An antibody Fv against a PaaI family thioesterase from Curvibacter

The surface this antibody covered on its target, a PaaI family thioesterase from Curvibacter, was a stretch of beta strands bordered by loops and one side of a helix. It mixed hydrophobic side chains with charged ones.

Here is the target: MGRGPDPVHDAELQHCHLLHRALHEAARTRLQDASRPLALVDLSLVFNGPAEGPLLARGLVTGGGRSVCFCEAELVDDAQRLVARAMGTFRYRPPGPATP

And here is the starting antibody: VH: EVQLVQSGRGLVRPGGSLRLSCAASGFTFSSYAMSWVRQGPGMGLEWVSTIIDEDGNTYYVDSVKGRFTISRDNSKDTLFLHMTSLRAEDTAVYYCAKKLVPLFGEELTGSWGQGTLVTVSS VL: DIVMTQSPSTLSASVGDRVTITCRASQSVGYLLAWYQQKPGKAPKLLMYKVSNLATGVPSRFSGSGSGTEFTLTISSLQTDDFATYYCQKDSLSRMTFGPGTKVEIK

Predicted structure:
Amino acid sequence: MGRGPDPVHDAELQHCHLLHRALHEAARTRLQDASRPLALVDLSLVFNGPAEGPLLARGLVTGGGRSVCFCEAELVDDAQRLVARAMGTFRYRPPGPATP
Amino acid sequence: EVQLVQSGRGLVRPGGSLRLSCAASGFTFSSYAMSWVRQGPGMGLEWVSTIIDEDGNTYYVDSVKGRFTISRDNSKDTLFLHMTSLRAEDTAVYYCAKKLVPLFGEELTGSWGQGTLVTVSS
Amino acid sequence: DIVMTQSPSTLSASVGDRVTITCRASQSVGYLLAWYQQKPGKAPKLLMYKVSNLATGVPSRFSGSGSGTEFTLTISSLQTDDFATYYCQKDSLSRMTFGPGTKVEIK
């Protein structure tokens, strides 16, 4: 039986997805306007080691202005050890036209 | 102020179904895992189920697997427990609870709902 | 799965007494060991977390200690408000594992 995809690589992609989603949620919460689109400008990740069991990511706004938002996120495993961290910048865009 | 406000009491016959709800406020609901814990009459606390996120990361005590489904609606800050094939031994007060998750060095502010009495009786 | 036990199951004490409750785990647990206080008809209240940290609003007469498989909750001078059932709890993201409880009663 051959091996499936590289489990370390697959885990890193999953961690990135969770962290990115947490950053996006944090940036959205700052605006409190669900209709405004966000665009990712940059994303930086640090992987601290392997994870055990289920994962949870949570984001926090660290700064910004009218048009940009700086965020951080932390990812913990089942034993609540820090597995990875992320930093990201989002640009706020004008809302799309309202549809009657 | 963290608040968890649960649905009212339920009376159901064996084999019946019931859905519990828990409305959350005062914290970023989507950032926390949530659990249900129950307490039978005169009994200790028993963990029932946990939901980590909206992607189906769910966990159950063996006695309820296949019968109970935990779910959440992050857009409405609400936690649910859908119970089916109910048995007399499921009679308990059911509590929803915010999981203790110390991210960004935060102090833990554990919070539980007021409890919902579920009675399964002929 | 970790099995949690507590001793004693019931404890009779007077106001002013020093009370110690023991929690034991079947395997070494991490630092995510909590204590809850529950009074009849009420939801459990978080008392201690990470072994020795007081939850917000909990009086300093409560203290926690332990490591590995054995943990203690101590009330240095029991007050009338402290007659309740106390549960230890091992936490993780996916589960909550409770001890069976220790009831502290008026002597």
């Amino acid at each position: 039986m051959g091996r499936g995809p590289d489990p370390v690589h697959d885990a890193e992609l999953q961690h990135c997805h969770l962290l990115h989603r947490a950053l996006h949620e944090a940036a959205r919460t700052r605006l409190q306007d669900a209709s405004r689109p966000l665009a990712l400008v940059d994303l930086s990740l640090v992987f601290n080691g392997p994870a055990e069991g289920p994962l949870l990511a949570r984001g926090l706004v660290t700064g910004g202005g009218r048009s940009v938002c700086f965020c951080e996120a932390e990812l913990v495993d089942d034993a609540q050890r820090l597995v990875a961290r992320a930093m990201g910048t989002f640009r706020y865009r004008p809302p799309g036209p309202a549809t009657p | 102020e963290v608040q968890l406000v649960q649905s009212g009491r339920g009376l159901v016959r064996p084999g019946g179904s019931l859905r519990l709800s828990c409305a959350a406020s005062g914290f970023t609901f989507s950032s926390y895992a949530m659990s249900w814990v129950r307490q039978g009459p005169g009994m200790g606390l028993e963990w029932v189920s946990t939901i980590i996120d909206e992607d189906g990361n769910t966990y159950y005590v063996d006695s309820v697997k296949g019968r109970f489904t935990i779910s959440r609606d992050n857009s409405k800050d609400t936690l649910f427990l859908h119970m089916t094939s109910l048995r007399a031994e499921d009679t308990a007060v059911y509590y929803c609870a915010k999981k203790l998750v110390p991210l960004f060095g935060e102090e833990l502010t554990g919070s539980w709902g007021q409890g919902t009495l579920v009675t399964v009786s002929s | 799965d970790i099995v949690m036990t507590q001793s004693p199951s019931t404890l009779s004490a007077s106001v002013g007494d020093r009370v110690t409750i023991t929690c034991r785990a079947s395997q070494s647990v991490g630092y995510l060991l909590a204590w809850y206080q529950q009074k009849p008809g009420k939801a459990p209240k978080l008392l201690m977390y990470k072994v020795s940290n007081l939850a917000t609003g909990v009086p300093s007469r409560f203290s926690g200690s332990g490591s590995g498989t054995e943990f203690t909750l101590t009330i240095s001078s029991l007050q009338t408000d402290d007659f309740a059932t106390y549960y230890c709890q091992k936490d993780s993201l996916s589960r909550m594992t409770f001890g069976p409880g220790t009831k502290v009663e008026i002597k």

Every structure and binding effect that follows was computed, not measured. Numbering runs sequentially along each chain, and each step was compared with the parent sequence, the best design up to that point.

We began with heavy-chain Pro102 to Gly. This variant was predicted to bind far less tightly than the parent sequence. The proline had only grazed target Gln80, yet the variant could not be placed reliably. Perhaps glycine made CDR-H3 too flexible.

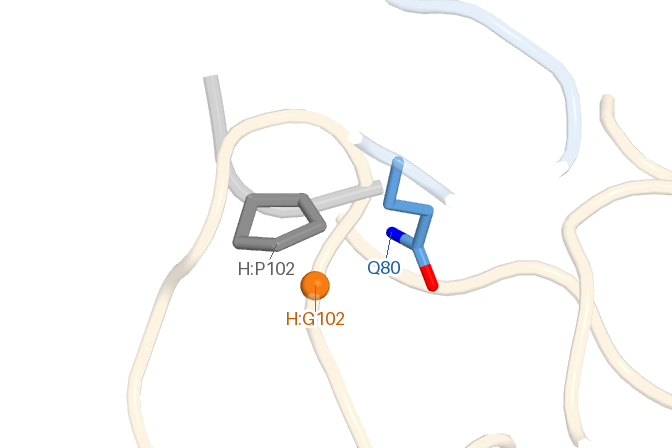
Heavy-chain Pro102 to Gly beside target Gln80, with the old side chain gray, the new one orange and the target blue. Only one of the repeated predictions is pictured each time, with dashes for its possible hydrogen bonds; the discussion ignores those that don't recur across predictions.

Next came heavy-chain Asp55 to Leu with heavy-chain Leu100 to Met. The variant was expected to bind about as well as the parent sequence, which stayed. Leucine traded a salt bridge to target Arg21 for packing against it, while methionine kept the backbone hydrogen bond to target Gln80. Neither original side chain seemed essential.

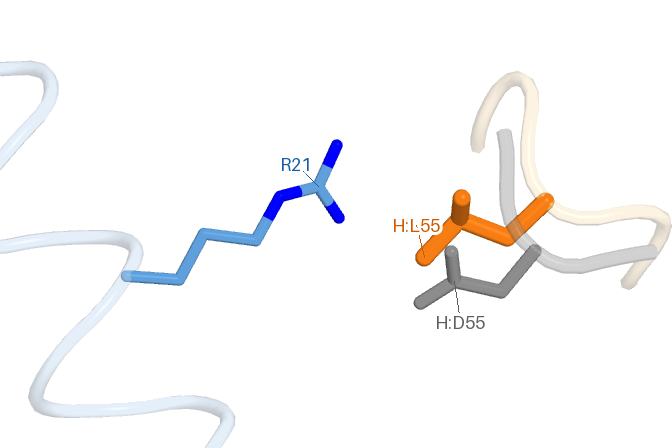
Heavy-chain Asp55 to Leu beside target Arg21.

With heavy-chain Leu103 to Gln, the antibody was predicted to bind much worse. Leucine had rested against target Arg58 and Val76, and no clear binding mode remained. A polar amide probably suited that greasy spot poorly.

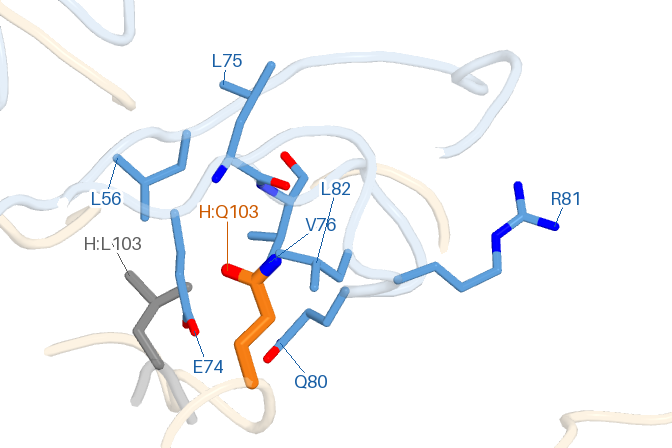
Heavy-chain Leu103 to Gln, overlaid on the parent pose near target Glu74 and Val76.

Heavy-chain Tyr32 to Arg with light-chain Leu93 to Ala gave the target a much looser predicted partner, with an uncertain position. Tyrosine had lain against target Arg58, which another arginine might repel. Leucine had covered target Pro54, Leu55, Leu56, Asp77 and Asp78, a surface alanine could hardly span. Either substitution could have been responsible.

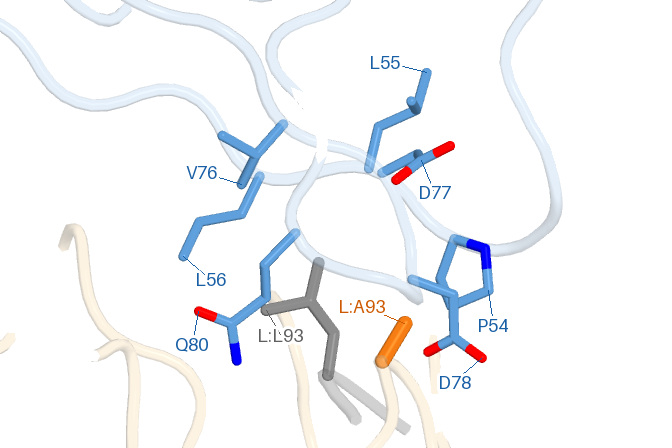
Light-chain Leu93 to Ala, overlaid on the parent pose near target Pro54, Leu56 and Asp78.

The following step paired heavy-chain Ile52 to Tyr with light-chain Ser92 to His. This variant was expected to bind far less tightly. Isoleucine had touched target Pro54 and Leu56, and serine had hydrogen-bonded to target Asp78. No dependable complex emerged, possibly because one or both rings lacked room.

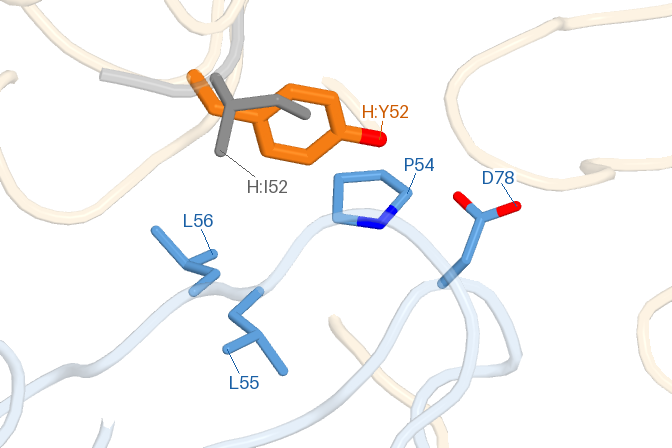
Heavy-chain Ile52 to Tyr, overlaid on the parent pose near target Pro54 and Leu56.

Heavy-chain Phe104 to Tyr with light-chain Leu93 to Ile was predicted to bind less avidly. Phenylalanine had lain across two target strands, at Arg58 through Leu60 and Glu72 through Glu74, while leucine had nestled between target Pro54 and Asp78. The variant's placement was doubtful. An added hydroxyl or a shifted branch may have disturbed a close fit.

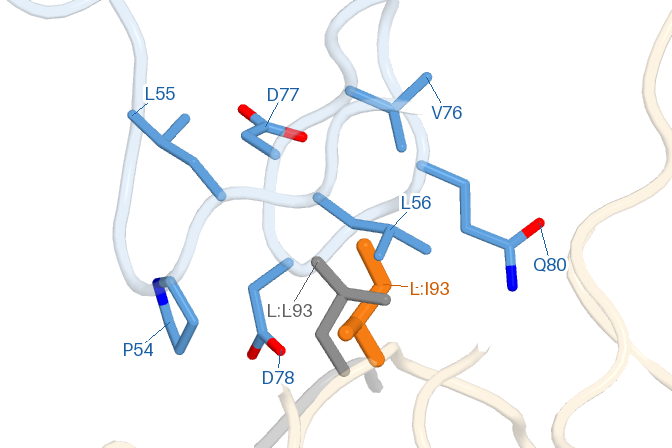
Light-chain Leu93 to Ile beside target Pro54, Leu56 and Asp78.

With heavy-chain Glu54 to Gln and light-chain Asp91 to Tyr, the antibody was predicted to bind better, and this became the parent sequence. Heavy-chain position 54 made no consistent contact before or after. The aspartate had scarcely reached target Gln80, whereas tyrosine settled against it, and light-chain Leu32 lost its own contact there. The ring's broad face may have helped, as might shedding negative charge near a partly acidic surface, but neither substitution was tested alone.

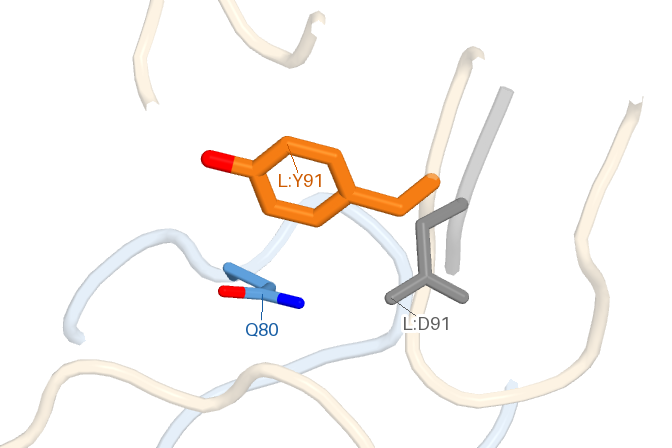
Light-chain Asp91 to Tyr beside target Gln80.

Light-chain Ser92 to Arg made the antibody a far looser partner in the prediction. You might expect arginine to welcome target Asp78, but the variant found no convincing position. Serine had sat against that aspartate and hydrogen-bonded to it, so size probably mattered more than charge.

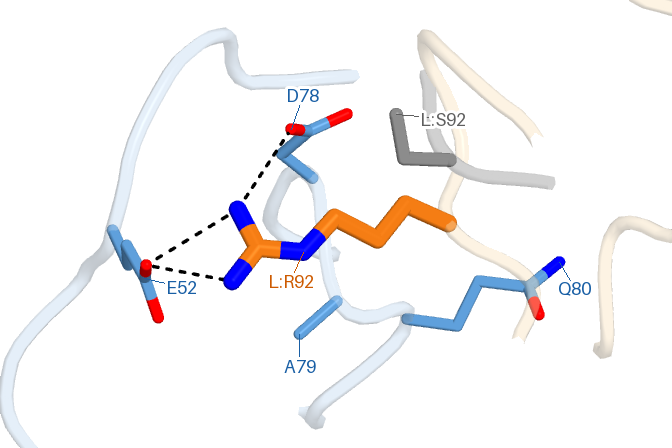
Light-chain Ser92 to Arg beside target Asp78, Ala79 and Gln80.

The heavy-chain Phe104 to Val variant was expected to bind less tightly. Where the ring had spanned two strands and its residue had made a backbone hydrogen bond to target Glu74, valine merely brushed that glutamate. Heavy-chain Val101 also lost contact with target Leu56. Valine was apparently too short to cover this patch.

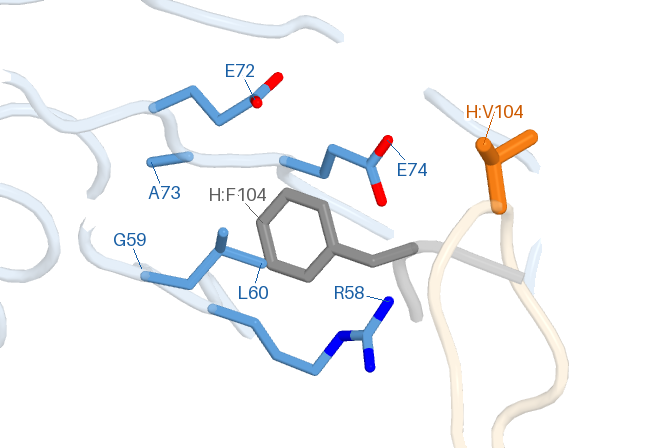
Heavy-chain Phe104 to Val beside target Arg58, Leu60 and Glu74.

Then came light-chain Ser92 to Lys with light-chain Ser94 to Gly, predicted to bind much less avidly. Both serines had hydrogen-bonded to target Asp78, and the new interface could not be modelled with confidence. Losing both hydroxyls probably undid that grip, and lysine may have added crowding.

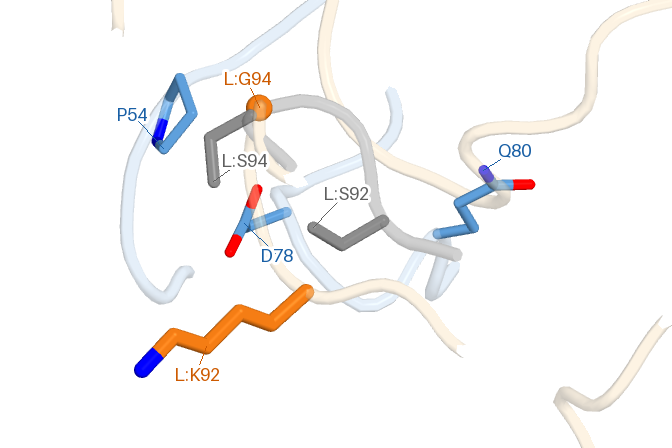
Light-chain Ser92 to Lys and Ser94 to Gly, overlaid on the parent pose near target Asp78.

With light-chain Leu93 to Arg and light-chain Ser94 to His, the antibody was computed to bind far worse, with no settled orientation. Leucine had fitted among target Pro54, Leu55, Leu56 and Val76, while serine had bonded to target Asp78. A charge in that nonpolar niche, or a ring replacing the hydroxyl, could explain the loss.

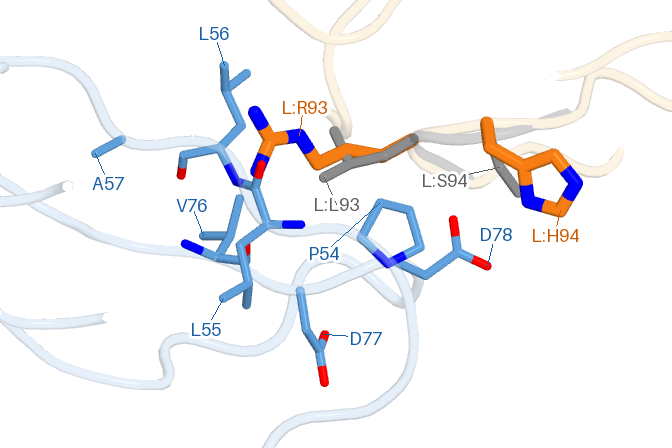
Light-chain Leu93 to Arg and Ser94 to His, overlaid on the parent pose near target Leu56 and Asp78.

Heavy-chain Asp55 to Lys with heavy-chain Leu103 to Lys offered the target a much looser predicted partner. Aspartate had paired with target Arg21, and leucine had touched target Arg58, Glu74 and Val76. The new contacts were uncertain, but each lysine would have approached an arginine, suggesting repulsion on top of lost packing.

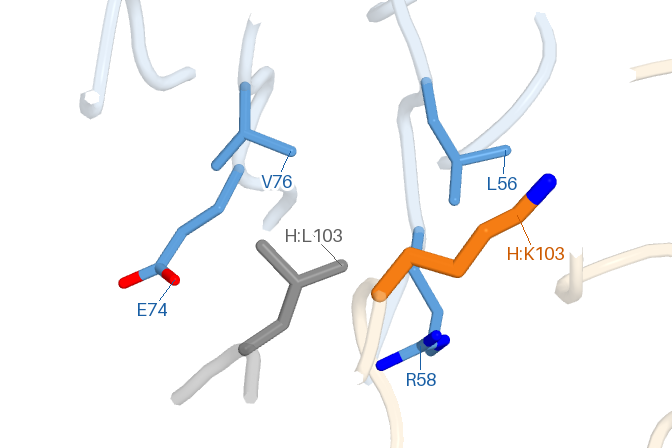
Heavy-chain Leu103 to Lys, overlaid on the parent pose near target Arg58, Glu74 and Val76.

The light-chain Ser92 to Leu variant was expected to bind far less tightly. Leucine could not supply serine's side-chain hydrogen bond to target Asp78, and no trustworthy arrangement appeared. Like histidine, arginine and lysine before it, it was larger than serine, which pointed to a cramped polar site.

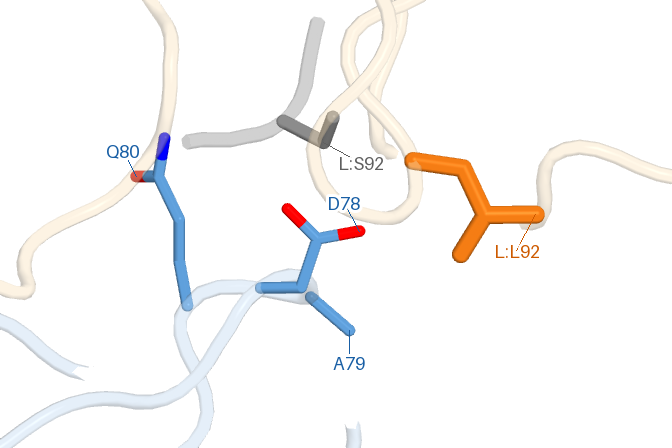
Light-chain Ser92 to Leu, overlaid on the parent pose near target Asp78, Ala79 and Gln80.

The heavy-chain Pro102 to Glu variant was predicted to bind more avidly, and it became the parent sequence. Glutamate, like proline, only skimmed target Gln80, and heavy-chain Val101 lost a backbone hydrogen bond to target Arg58. The contacts did not explain the gain. Proline itself was evidently dispensable, so the earlier result may have reflected glycine's unusual flexibility.

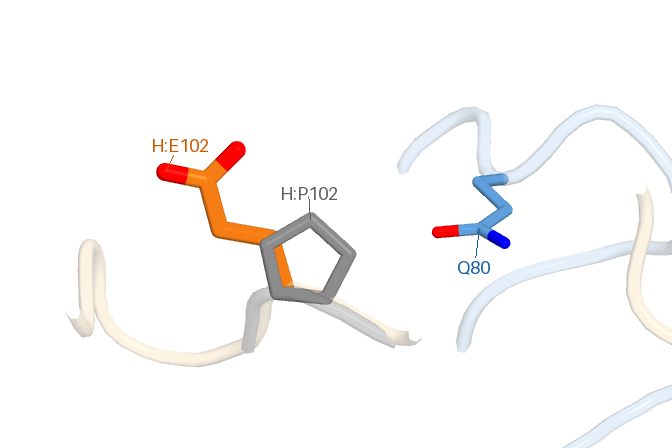
Heavy-chain Pro102 to Glu beside target Gln80.

With heavy-chain Asp53 to Leu and heavy-chain Tyr59 to Phe, the antibody was predicted to bind worse. Aspartate's salt bridge to target Arg21 gave way to a faint contact with target Leu56, and heavy-chain Gln54 lost a hydrogen bond it had by then formed with target Glu25. Phenylalanine kept tyrosine's contact with target Pro54. The lost polar bonds seemed the likelier cause, although the substitutions were not separated.

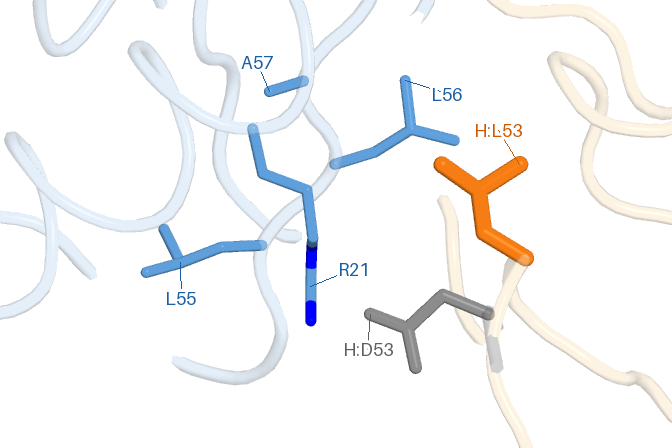
Heavy-chain Asp53 to Leu beside target Arg21 and Leu56.

Engineering in heavy-chain Leu103 to Tyr and heavy-chain Glu106 to Asp gave a looser predicted partner. Tyrosine kept target Val76 and reached Leu82, but left Arg58 and Glu74. Aspartate, a carbon shorter than glutamate, lost the salt bridge to target Arg58, and heavy-chain Ser31 lost its backbone hydrogen bond there. Contacts gained elsewhere apparently did not make up for loosening the hold on that arginine.

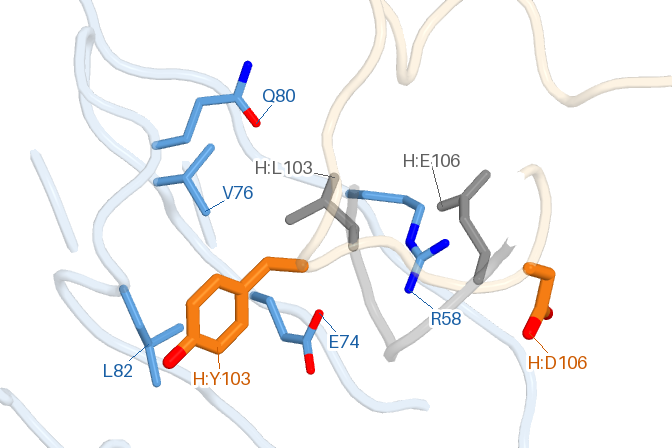
Heavy-chain Leu103 to Tyr and Glu106 to Asp beside target Arg58, Val76 and Leu82.

The heavy-chain Ile52 to Lys variant was expected to bind far less tightly. Isoleucine had leaned on target Pro54, whereas the variant had no well-defined placement. A charged side chain was probably a poor match for proline's nonpolar ring.

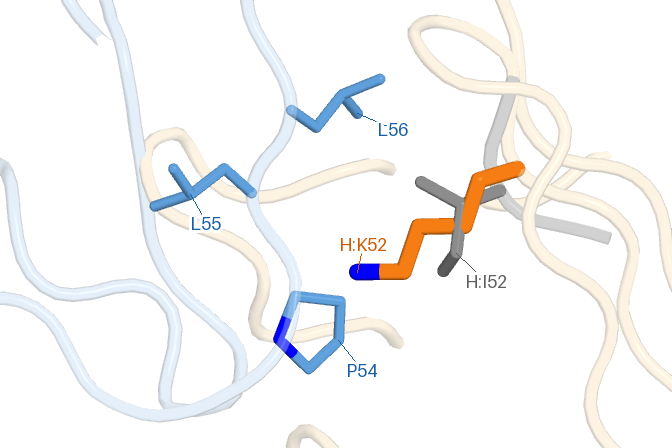
Heavy-chain Ile52 to Lys, overlaid on the parent pose near target Pro54, Leu55 and Leu56.

So the best design carried heavy-chain Glu54 to Gln, heavy-chain Pro102 to Glu and light-chain Asp91 to Tyr. It was predicted to bind far better than the starting antibody, through a confidently modelled interface.

Here is its sequence: VH: EVQLVQSGRGLVRPGGSLRLSCAASGFTFSSYAMSWVRQGPGMGLEWVSTIIDQDGNTYYVDSVKGRFTISRDNSKDTLFLHMTSLRAEDTAVYYCAKKLVELFGEELTGSWGQGTLVTVSS VL: DIVMTQSPSTLSASVGDRVTITCRASQSVGYLLAWYQQKPGKAPKLLMYKVSNLATGVPSRFSGSGSGTEFTLTISSLQTDDFATYYCQKYSLSRMTFGPGTKVEIK

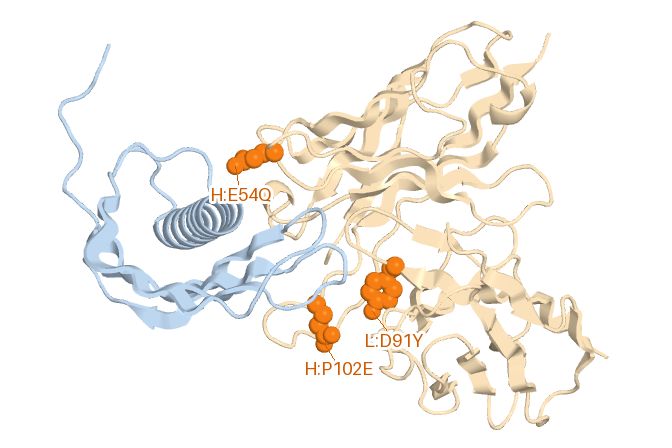
The whole final complex, with the target pale blue, the antibody pale orange and the substituted side chains as orange spheres.

What, then, did this target want? The predictions favored closely fitted hydrophobic side chains: heavy-chain Phe104 and Leu103 across the strands, with heavy-chain Ile52 and light-chain Leu93 around target Pro54. Around these they favored small hydroxyls at light-chain 92 and 94 for target Asp78, an acid at heavy-chain 53 for target Arg21, and glutamate's reach at heavy-chain 106 for target Arg58, though several of these preferences rested on paired substitutions. The gains came at the margins, from light-chain Tyr91 together with heavy-chain Gln54, and from heavy-chain Glu102. The predictions argued against bulk at light-chain 92, glycine at heavy-chain 102, and shrinking the hydrophobic contact residues or making them polar or positively charged.